Side-chain changes in a nanobody against a DUF5615 protein

The target was a DUF5615 domain-containing protein from Micromonosporaceae.

Target sequence: MTGLLLGEMYPPSLAQQLRDAGHDAVAVLDIEVGLASKTDEDVLAWAARNNRCVVTENVADFLRLAHQGAGHAGLILVTRRRFPRTRSGLHRLGKALTDFLSTETPPGRDQILWLPDS

Starting nanobody, numbered sequentially along the chain: QVQLVESGGALVQPGGSLRLSCAASGRTLSIYSVRWYRQAPGKEREWVAYINFRGGKILYEDSVKGRFTISRDDARNTVYLQMNSLKPEDTAVYYCAAGAWEGNIWYWYWGQGTQVTVSS

Predicted starting complex, target first:
């Protein structure tokens, strides 16, 4: 099962929500992960080495890195319009991630999933 | 690519039944997982039912288990949602969505929705 790495814009409590739902998830802001002050390039490289799919709303930055040929273990792209960083938006994001991961093959090597506002 | 059209929504009394259809054109549904969602006025869109591309995995949201049945007929390029024992809280616009990995990108295709109203 592919693990997730939640980008720095997301609280560690979202990673905990996903773990409570049975998914392997950590956050950039988790103290034991040690990525809080790192660049997007460093985060993506770490995620690739640790076989973790990055969840981020930094769409342009991560797409640019992927286009430049940086290998990755999957990207899940999130829009603020559908998933604002409010209590309800973060809950909706956790639900959308859980629903996809329990039904479909998660993004693997160099694969990209958009979580659009449908 | 694939276009989806829902049909079968109607006004029905509590305890009644409806069958919704999600008909695809442009491409066959055989490679797609299909989900039904619903959205009541002023509420968030919520997942209702799931059927994978081979039909071997089917899942339901808890509030509809035992009452709703999703099925697929790939020969007719259509997915169905049979809704029995309908309740006022089932009132919503129902949407079907098809999804699959096409190369390195997951594509979502959505229908326009069909209105179900459960009322006396």
């Amino acid at each position: 099962m592919t693990g997730l790495l939640l980008g720095e814009m997301y609280p560690p409590s979202l990673a905990q929500q996903l773990r409570d739902a049975g998914h392997d998830a950590v956050a950039v802001l988790d103290i034991e992960v040690g990525l809080a002050s790192k660049t997007d390039e460093d985060v993506l490289a770490w995620a690739a080495r640790n076989n973790r799919c990055v969840v981020t709303e930094n769409v342009a930055d991560f797409l640019r890195l992927a286009h430049q040929g940086a290998g990755h273990a999957g990207l899940i792209l999130v829009t603020r319009r559908r998933f604002p960083r409010t209590r309800s938006g973060l809950h909706r994001l956790g639900k959308a991630l859980t629903d996809f991961l329990s039904t479909e093959t998660p993004p693997g090597r160099d694969q990209i999933l958009w979580l659009p506002d449908s | 690519q694939v276009q989806l059209v829902e049909s079968g929504g109607a006004l029905v009394q509590p305890g009644g039944s409806l069958r919704l259809s999600c008909a695809a054109s442009g491409r066959t549904l055989s490679i797609y997982s299909v989900r039904w969602y619903r959205q009541a006025p002023g509420k968030e869109r919520e997942w209702v039912a799931y059927i994978n591309f081979r039909g071997g995995k089917i899942l339901y949201e808890d509030s509809v288990k035992g009452r709703f049945t999703i099925s697929r007929d790939d020969a007719r390029n259509t997915v169905y949602l049979q809704m029995n024992s309908l309740k006022p809280e089932d009132t919503a616009v129902y949407y079907c969505a098809a999804g699959a990995w096409e190369g390195n990108i997951w594509y979502w295709y959505w229908g326009q929705g069909t209105q179900v109203t459960v009322s006396s």

All structures and effects on binding described here were computed, not measured.

The first design changed the binder by K57Y and A100R, and ranked far worse than the start. K57, in CDR2, had hydrogen-bonded to the backbone of target S102, while A100, in CDR3, had made no consistent contact. The variant could not be placed reliably on the target, and either bulkier side chain may have been responsible.

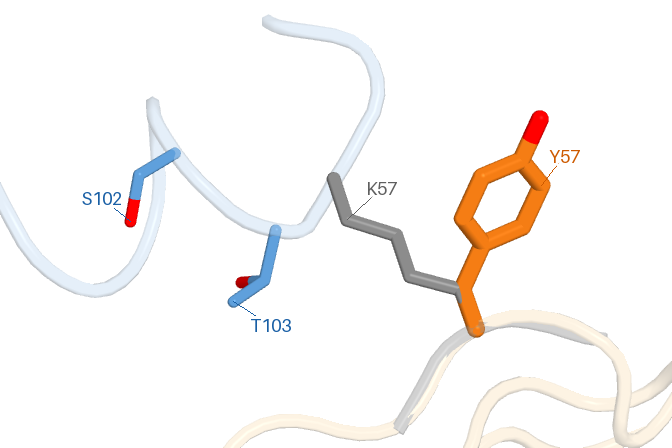
K57Y overlaid on the earlier pose near target S102 and T103, with the old side chain gray, the new one orange and target residues blue. Only one of the repeated predictions is pictured each time, with dashes for its possible hydrogen bonds; some don't hold up in repeat predictions, and the text doesn't count them.

W108L, in CDR3, scored far below the start. The tryptophan had rested against target F100, L113 and P116 and hydrogen-bonded to the backbone of target W114. With leucine, no dependable pose emerged, suggesting that the binder, in this sequence context, relied on the large ring to cover that nonpolar patch.

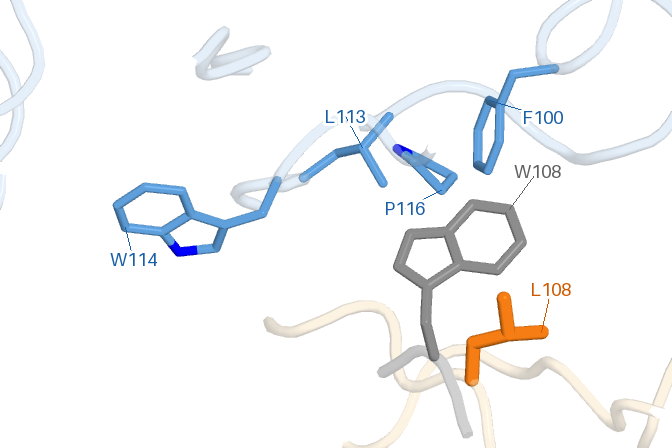
W108L with target F100, L113, W114 and P116.

Changing CDR2 by L59G gave a poorer predicted binder. L59 had only grazed target T103, and glycine made no lasting contact. Elsewhere, binder R35 stopped packing against target E104, and binder R45 and W101 lost their hydrogen bonds to target S118 and T105, respectively. Glycine's flexibility may have loosened the surrounding binding surface.

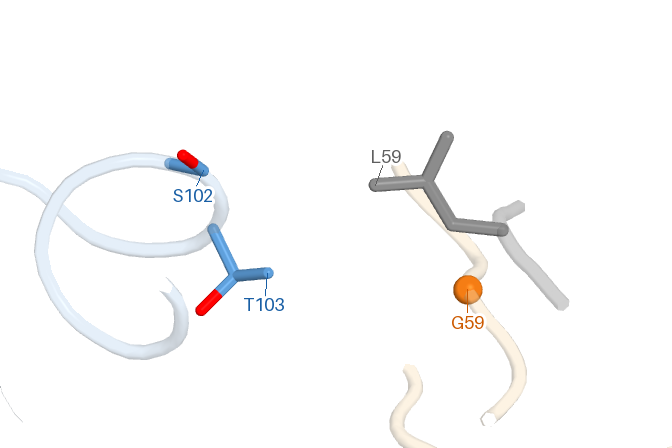
L59G near target S102 and T103.

R35I, in CDR1, ranked far worse. The arginine had hydrogen-bonded to target T103 and lain against target E104, forming a salt bridge with it. Isoleucine offers neither a charge nor a side-chain hydrogen bond, which probably explains why no convincing complex was predicted.

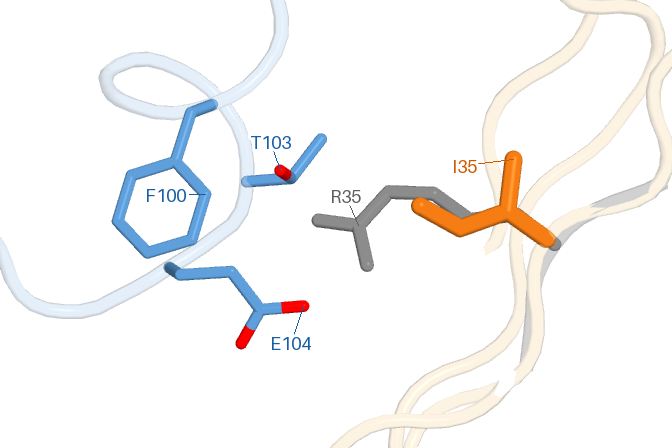
R35I overlaid on the earlier pose, with target F100, T103 and E104.

A design combining Y50N, K57E and N104Y scored far below the start. Binder Y50 had contacted target T103 and E104 and hydrogen-bonded to the T103 backbone, next to the bond from binder K57 to target S102. Binder N104 had sat against target D110 and Q111, pairing its backbone with target I112. The new pose was uncertain, and no single change could be blamed.

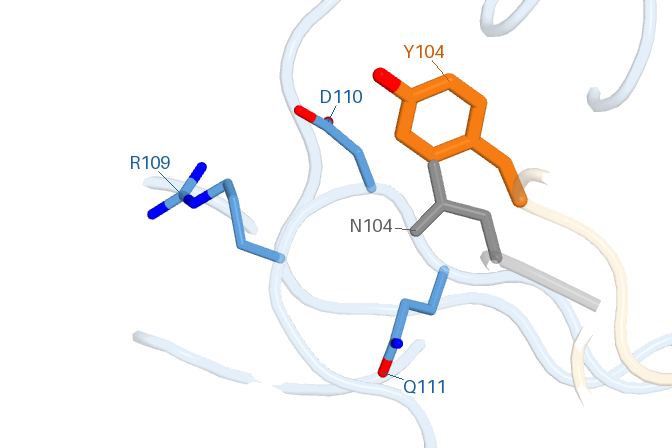
N104Y with target R109, D110 and Q111.

Y50F together with N104Y ranked better, and both were carried forward in the best design so far. F50 still leaned on target T103, although without a hydroxyl it lost the hydrogen bond. Y104 kept the asparagine's contacts, including the backbone pairing with target I112, which needs no particular side chain. Binder I105 gained packing against that isoleucine, while binder R45 lost its hydrogen bond to target S118. Which change helped was unresolved.

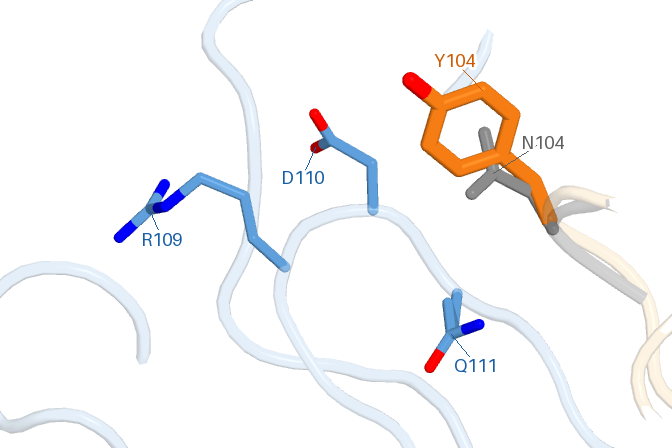
N104Y beside target R109, D110 and Q111.

With F50H, K57L and I105F, the next design ranked about level with the best design so far and was not kept. H50 stayed against target T103 and added a hydrogen bond to target E104. L57 traded the bond to target S102 for packing on T103, and F105 touched target I112 as isoleucine had. Binder W101 gained contact with target P106, but binder R35, R45 and Y104 each lost some packing, so gains and losses may have cancelled.

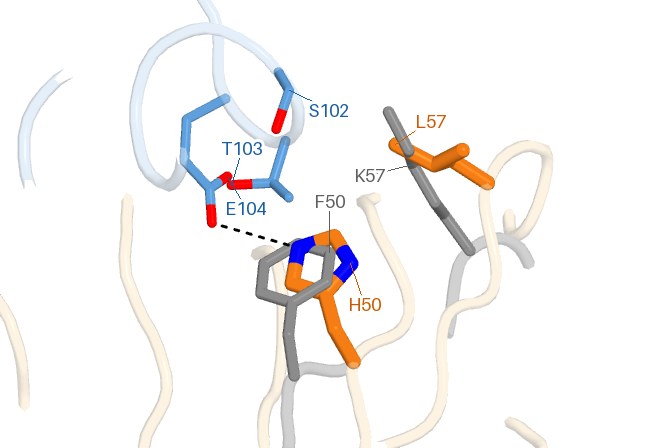
F50H and K57L with target S102, T103 and E104.

R35L and W101L together made a far poorer predicted binder. They removed both the charge that paired with target E104 and the CDR3 ring that lay across target P107, Q111 and I112. The variant had no reliable pose, and either loss might have been enough.

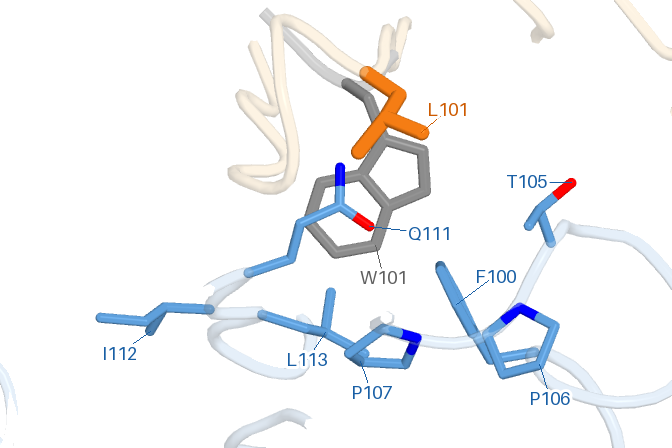
W101L overlaid on the earlier pose, near target T105, P107, Q111 and I112.

W101L alone also ranked far worse. Besides its packing, W101 had hydrogen-bonded to the backbone of target T105, and with leucine the binder's placement was again uncertain. This site appears to suit tryptophan's combination of a broad, flat surface and a hydrogen-bond donor.

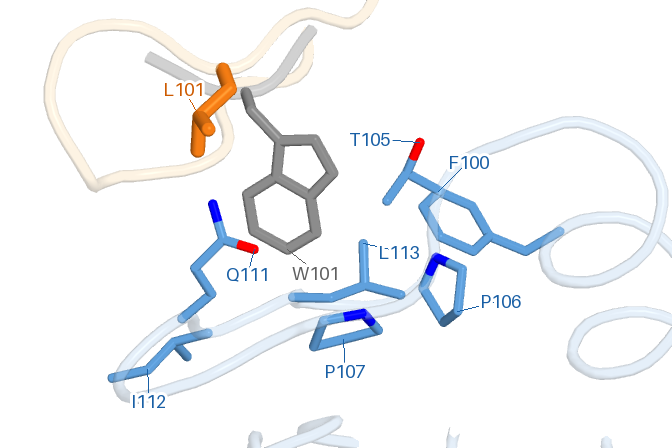
W101L superimposed on the earlier pose, among target F100, T105, P107, Q111, I112 and L113.

The CDR3 pair G103F and Y104F scored below the best design so far. F103 retained the backbone hydrogen bond to target Q111, and F104 retained the contacts with target D110, Q111 and I112. The contacts therefore did not explain the drop, though the loop may prefer a shape that glycine adopts more easily.

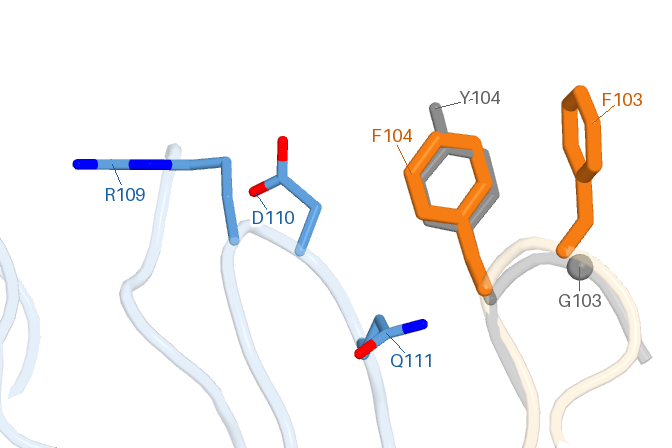
G103F and Y104F with target R109, D110 and Q111.

Y104N, I105F and W108L, all in CDR3, together ranked far better and gave the new best design so far. The restored N104 touched target D110, though not Q111, and kept its backbone pairing with target I112, against which F105 also packed. L108 made no consistent contact, giving up the tryptophan's hold on target F100, W114 and P116. Binder W106 also lost its backbone bond to target I112, and binder R35 and R45 lost some packing.

These contacts did not account for the gain, and no one change can take the credit. W108L had been very damaging alone in the starting sequence, so its effect seems to depend on the residues that accompany it.

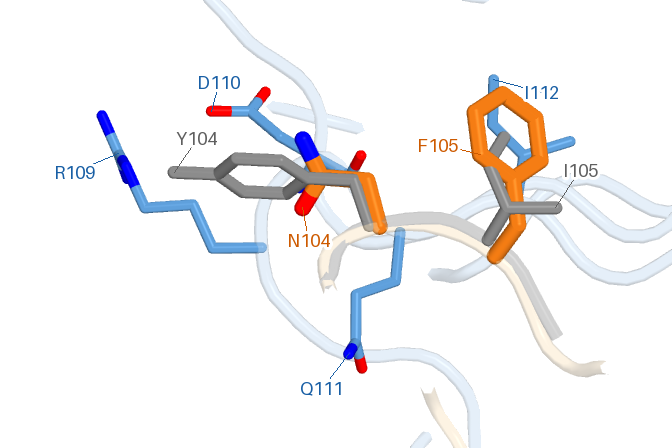
Y104N and I105F with target R109, D110, Q111 and I112.

K57N with W106L scored far below the best design so far. K57 had bonded to the backbone of target S102, and W106 had spread across target F100, E104, L113 and P116. No trustworthy pose remained. With position 108 already disengaged, shrinking W106 plausibly left the nonpolar patch uncovered, although K57N may have contributed.

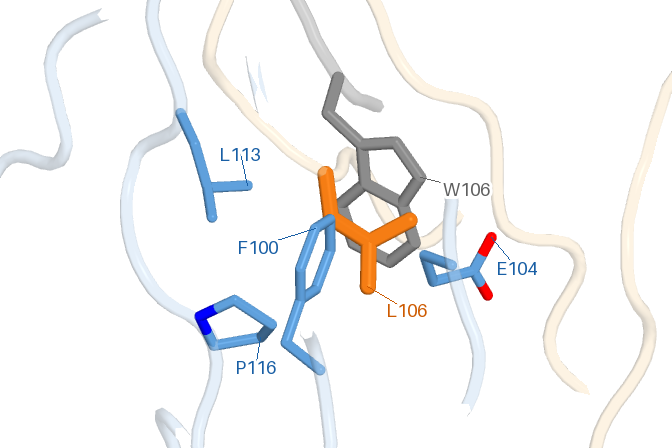
W106L overlaid on the earlier pose, with target F100, E104, L113 and P116.

In CDR1, S33G produced a far poorer predicted binder. Serine had hydrogen-bonded to target E104, the glutamate also held by binder R35, and the glycine variant could not be positioned with confidence. Losing the hydroxyl probably deprived that carboxylate of a needed partner.

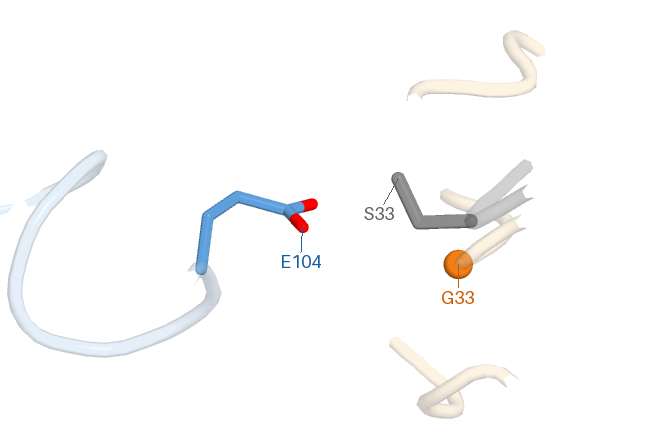
S33G beside target E104.

The design carrying R35K and G99N ranked far worse. K35 preserved the salt bridge to target E104 but lost the hydrogen bond to target T103, while N99, like the glycine, only brushed that glutamate. Lysine may be a poor stand-in for arginine's branched head group, or asparagine may fit badly at position 99.

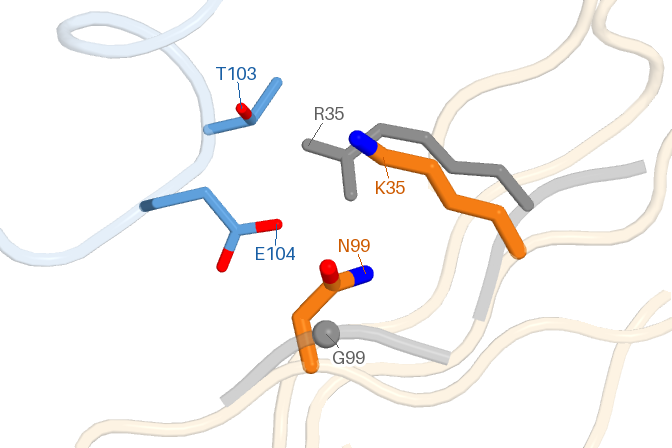
R35K and G99N with target T103 and E104.

S33T paired with K57Y also scored far below the best design so far. T33 kept the hydrogen bond to target E104, and both it and binder R35 gained packing there. Y57 still bonded to the backbone of target S102. The contacts left the result unexplained, a reminder that added contact need not improve a design.

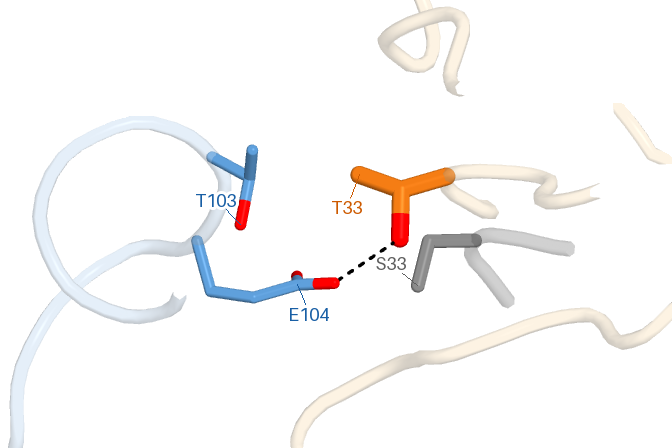
S33T with target T103 and E104.

F50L, in CDR2, was a better predicted binder and was carried forward. Leucine sat against target T103 as phenylalanine had. Binder N52 now also reached that threonine, and in the binder's framework Y37 hydrogen-bonded to the backbone of target D117 while W47 met target S118. The hydrogen bonds from binder R35 to target T103 and from binder K57 to target S102 were lost. The smaller side chain may have let the binder settle differently, bringing the target's C-terminal tail against these framework residues.

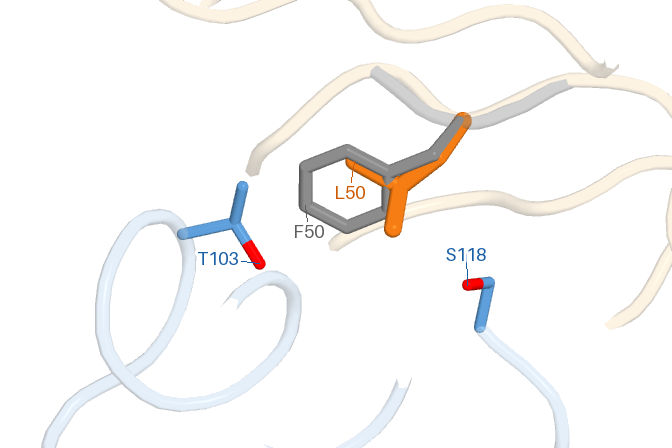
F50L with target T103 and S118, the earlier binder overlaid on the new pose.

Combining S33Y and F105M gave a far poorer predicted binder. S33 had hydrogen-bonded to target E104 and F105 had rested on target I112, but the variant found no reliable placement. Tyrosine may be too long to put its hydroxyl where serine's sat, though losing the ring at position 105 could also have mattered.

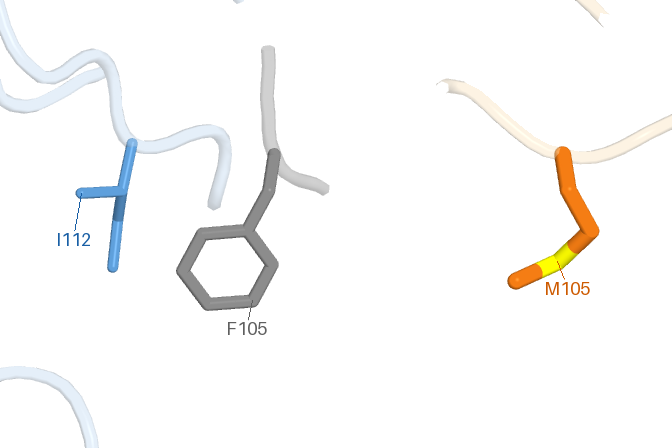
F105M overlaid on the earlier pose, beside target I112.

R35T with N104Q ranked far worse. R35 had formed the salt bridge to target E104 and by now also packed against target S118 and bonded to its backbone. N104 had contacted target D110 and I112. The variant had no dependable pose. Loss of the arginine is the likelier cause, given R35I, but the two changes were not separated.

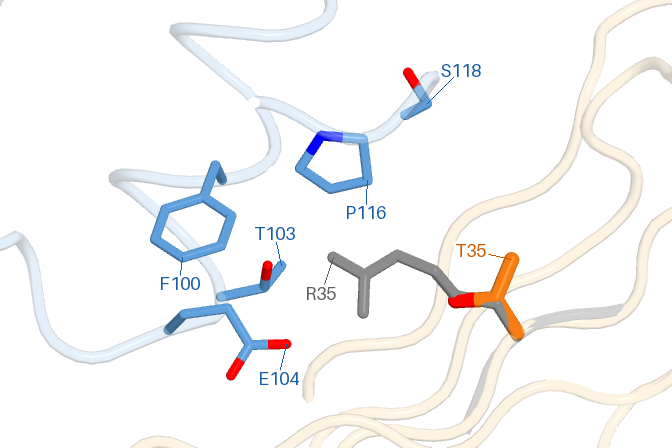
R35T overlaid on the earlier pose, with target F100, T103, E104, P116 and S118.

The best design overall was the one made by F50L. It differed from the start by Y50L, I105F and W108L, ranked far better than the start, and had a confidently predicted interface.

Final nanobody: QVQLVESGGALVQPGGSLRLSCAASGRTLSIYSVRWYRQAPGKEREWVALINFRGGKILYEDSVKGRFTISRDDARNTVYLQMNSLKPEDTAVYYCAAGAWEGNFWYLYWGQGTQVTVSS

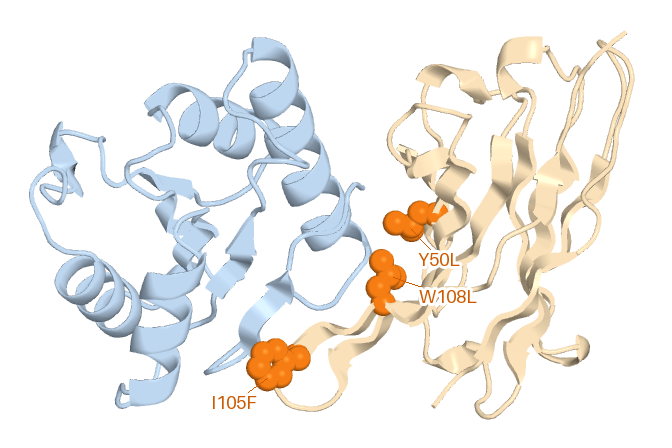
The whole final complex, with the target pale blue, the binder pale orange and the side chains that differ from the start as orange spheres.

For this target, the predictions favor a binder that holds target E104 with a small hydroxyl side chain at position 33 and an arginine at 35. They also favor tryptophans in CDR3: W101 across target P107 and the strand from Q111 to L113, and probably W106 over target F100, L113 and P116. Between these, binder G103 and N104 met the strand through their backbones, while the nonpolar F105 covered target I112. Beside target T103, leucine ranked above phenylalanine at binder position 50 and above glycine at 59.

The changes most clearly to avoid are removing the hydroxyl at binder position 33, the charge at 35 or the ring at 101. Enlarging binder S33 or G103 and shrinking W106 also look unfavorable, though each was tried only alongside another change. Position 108 appeared to depend on context: leucine was very costly in the starting sequence, yet present in the best design.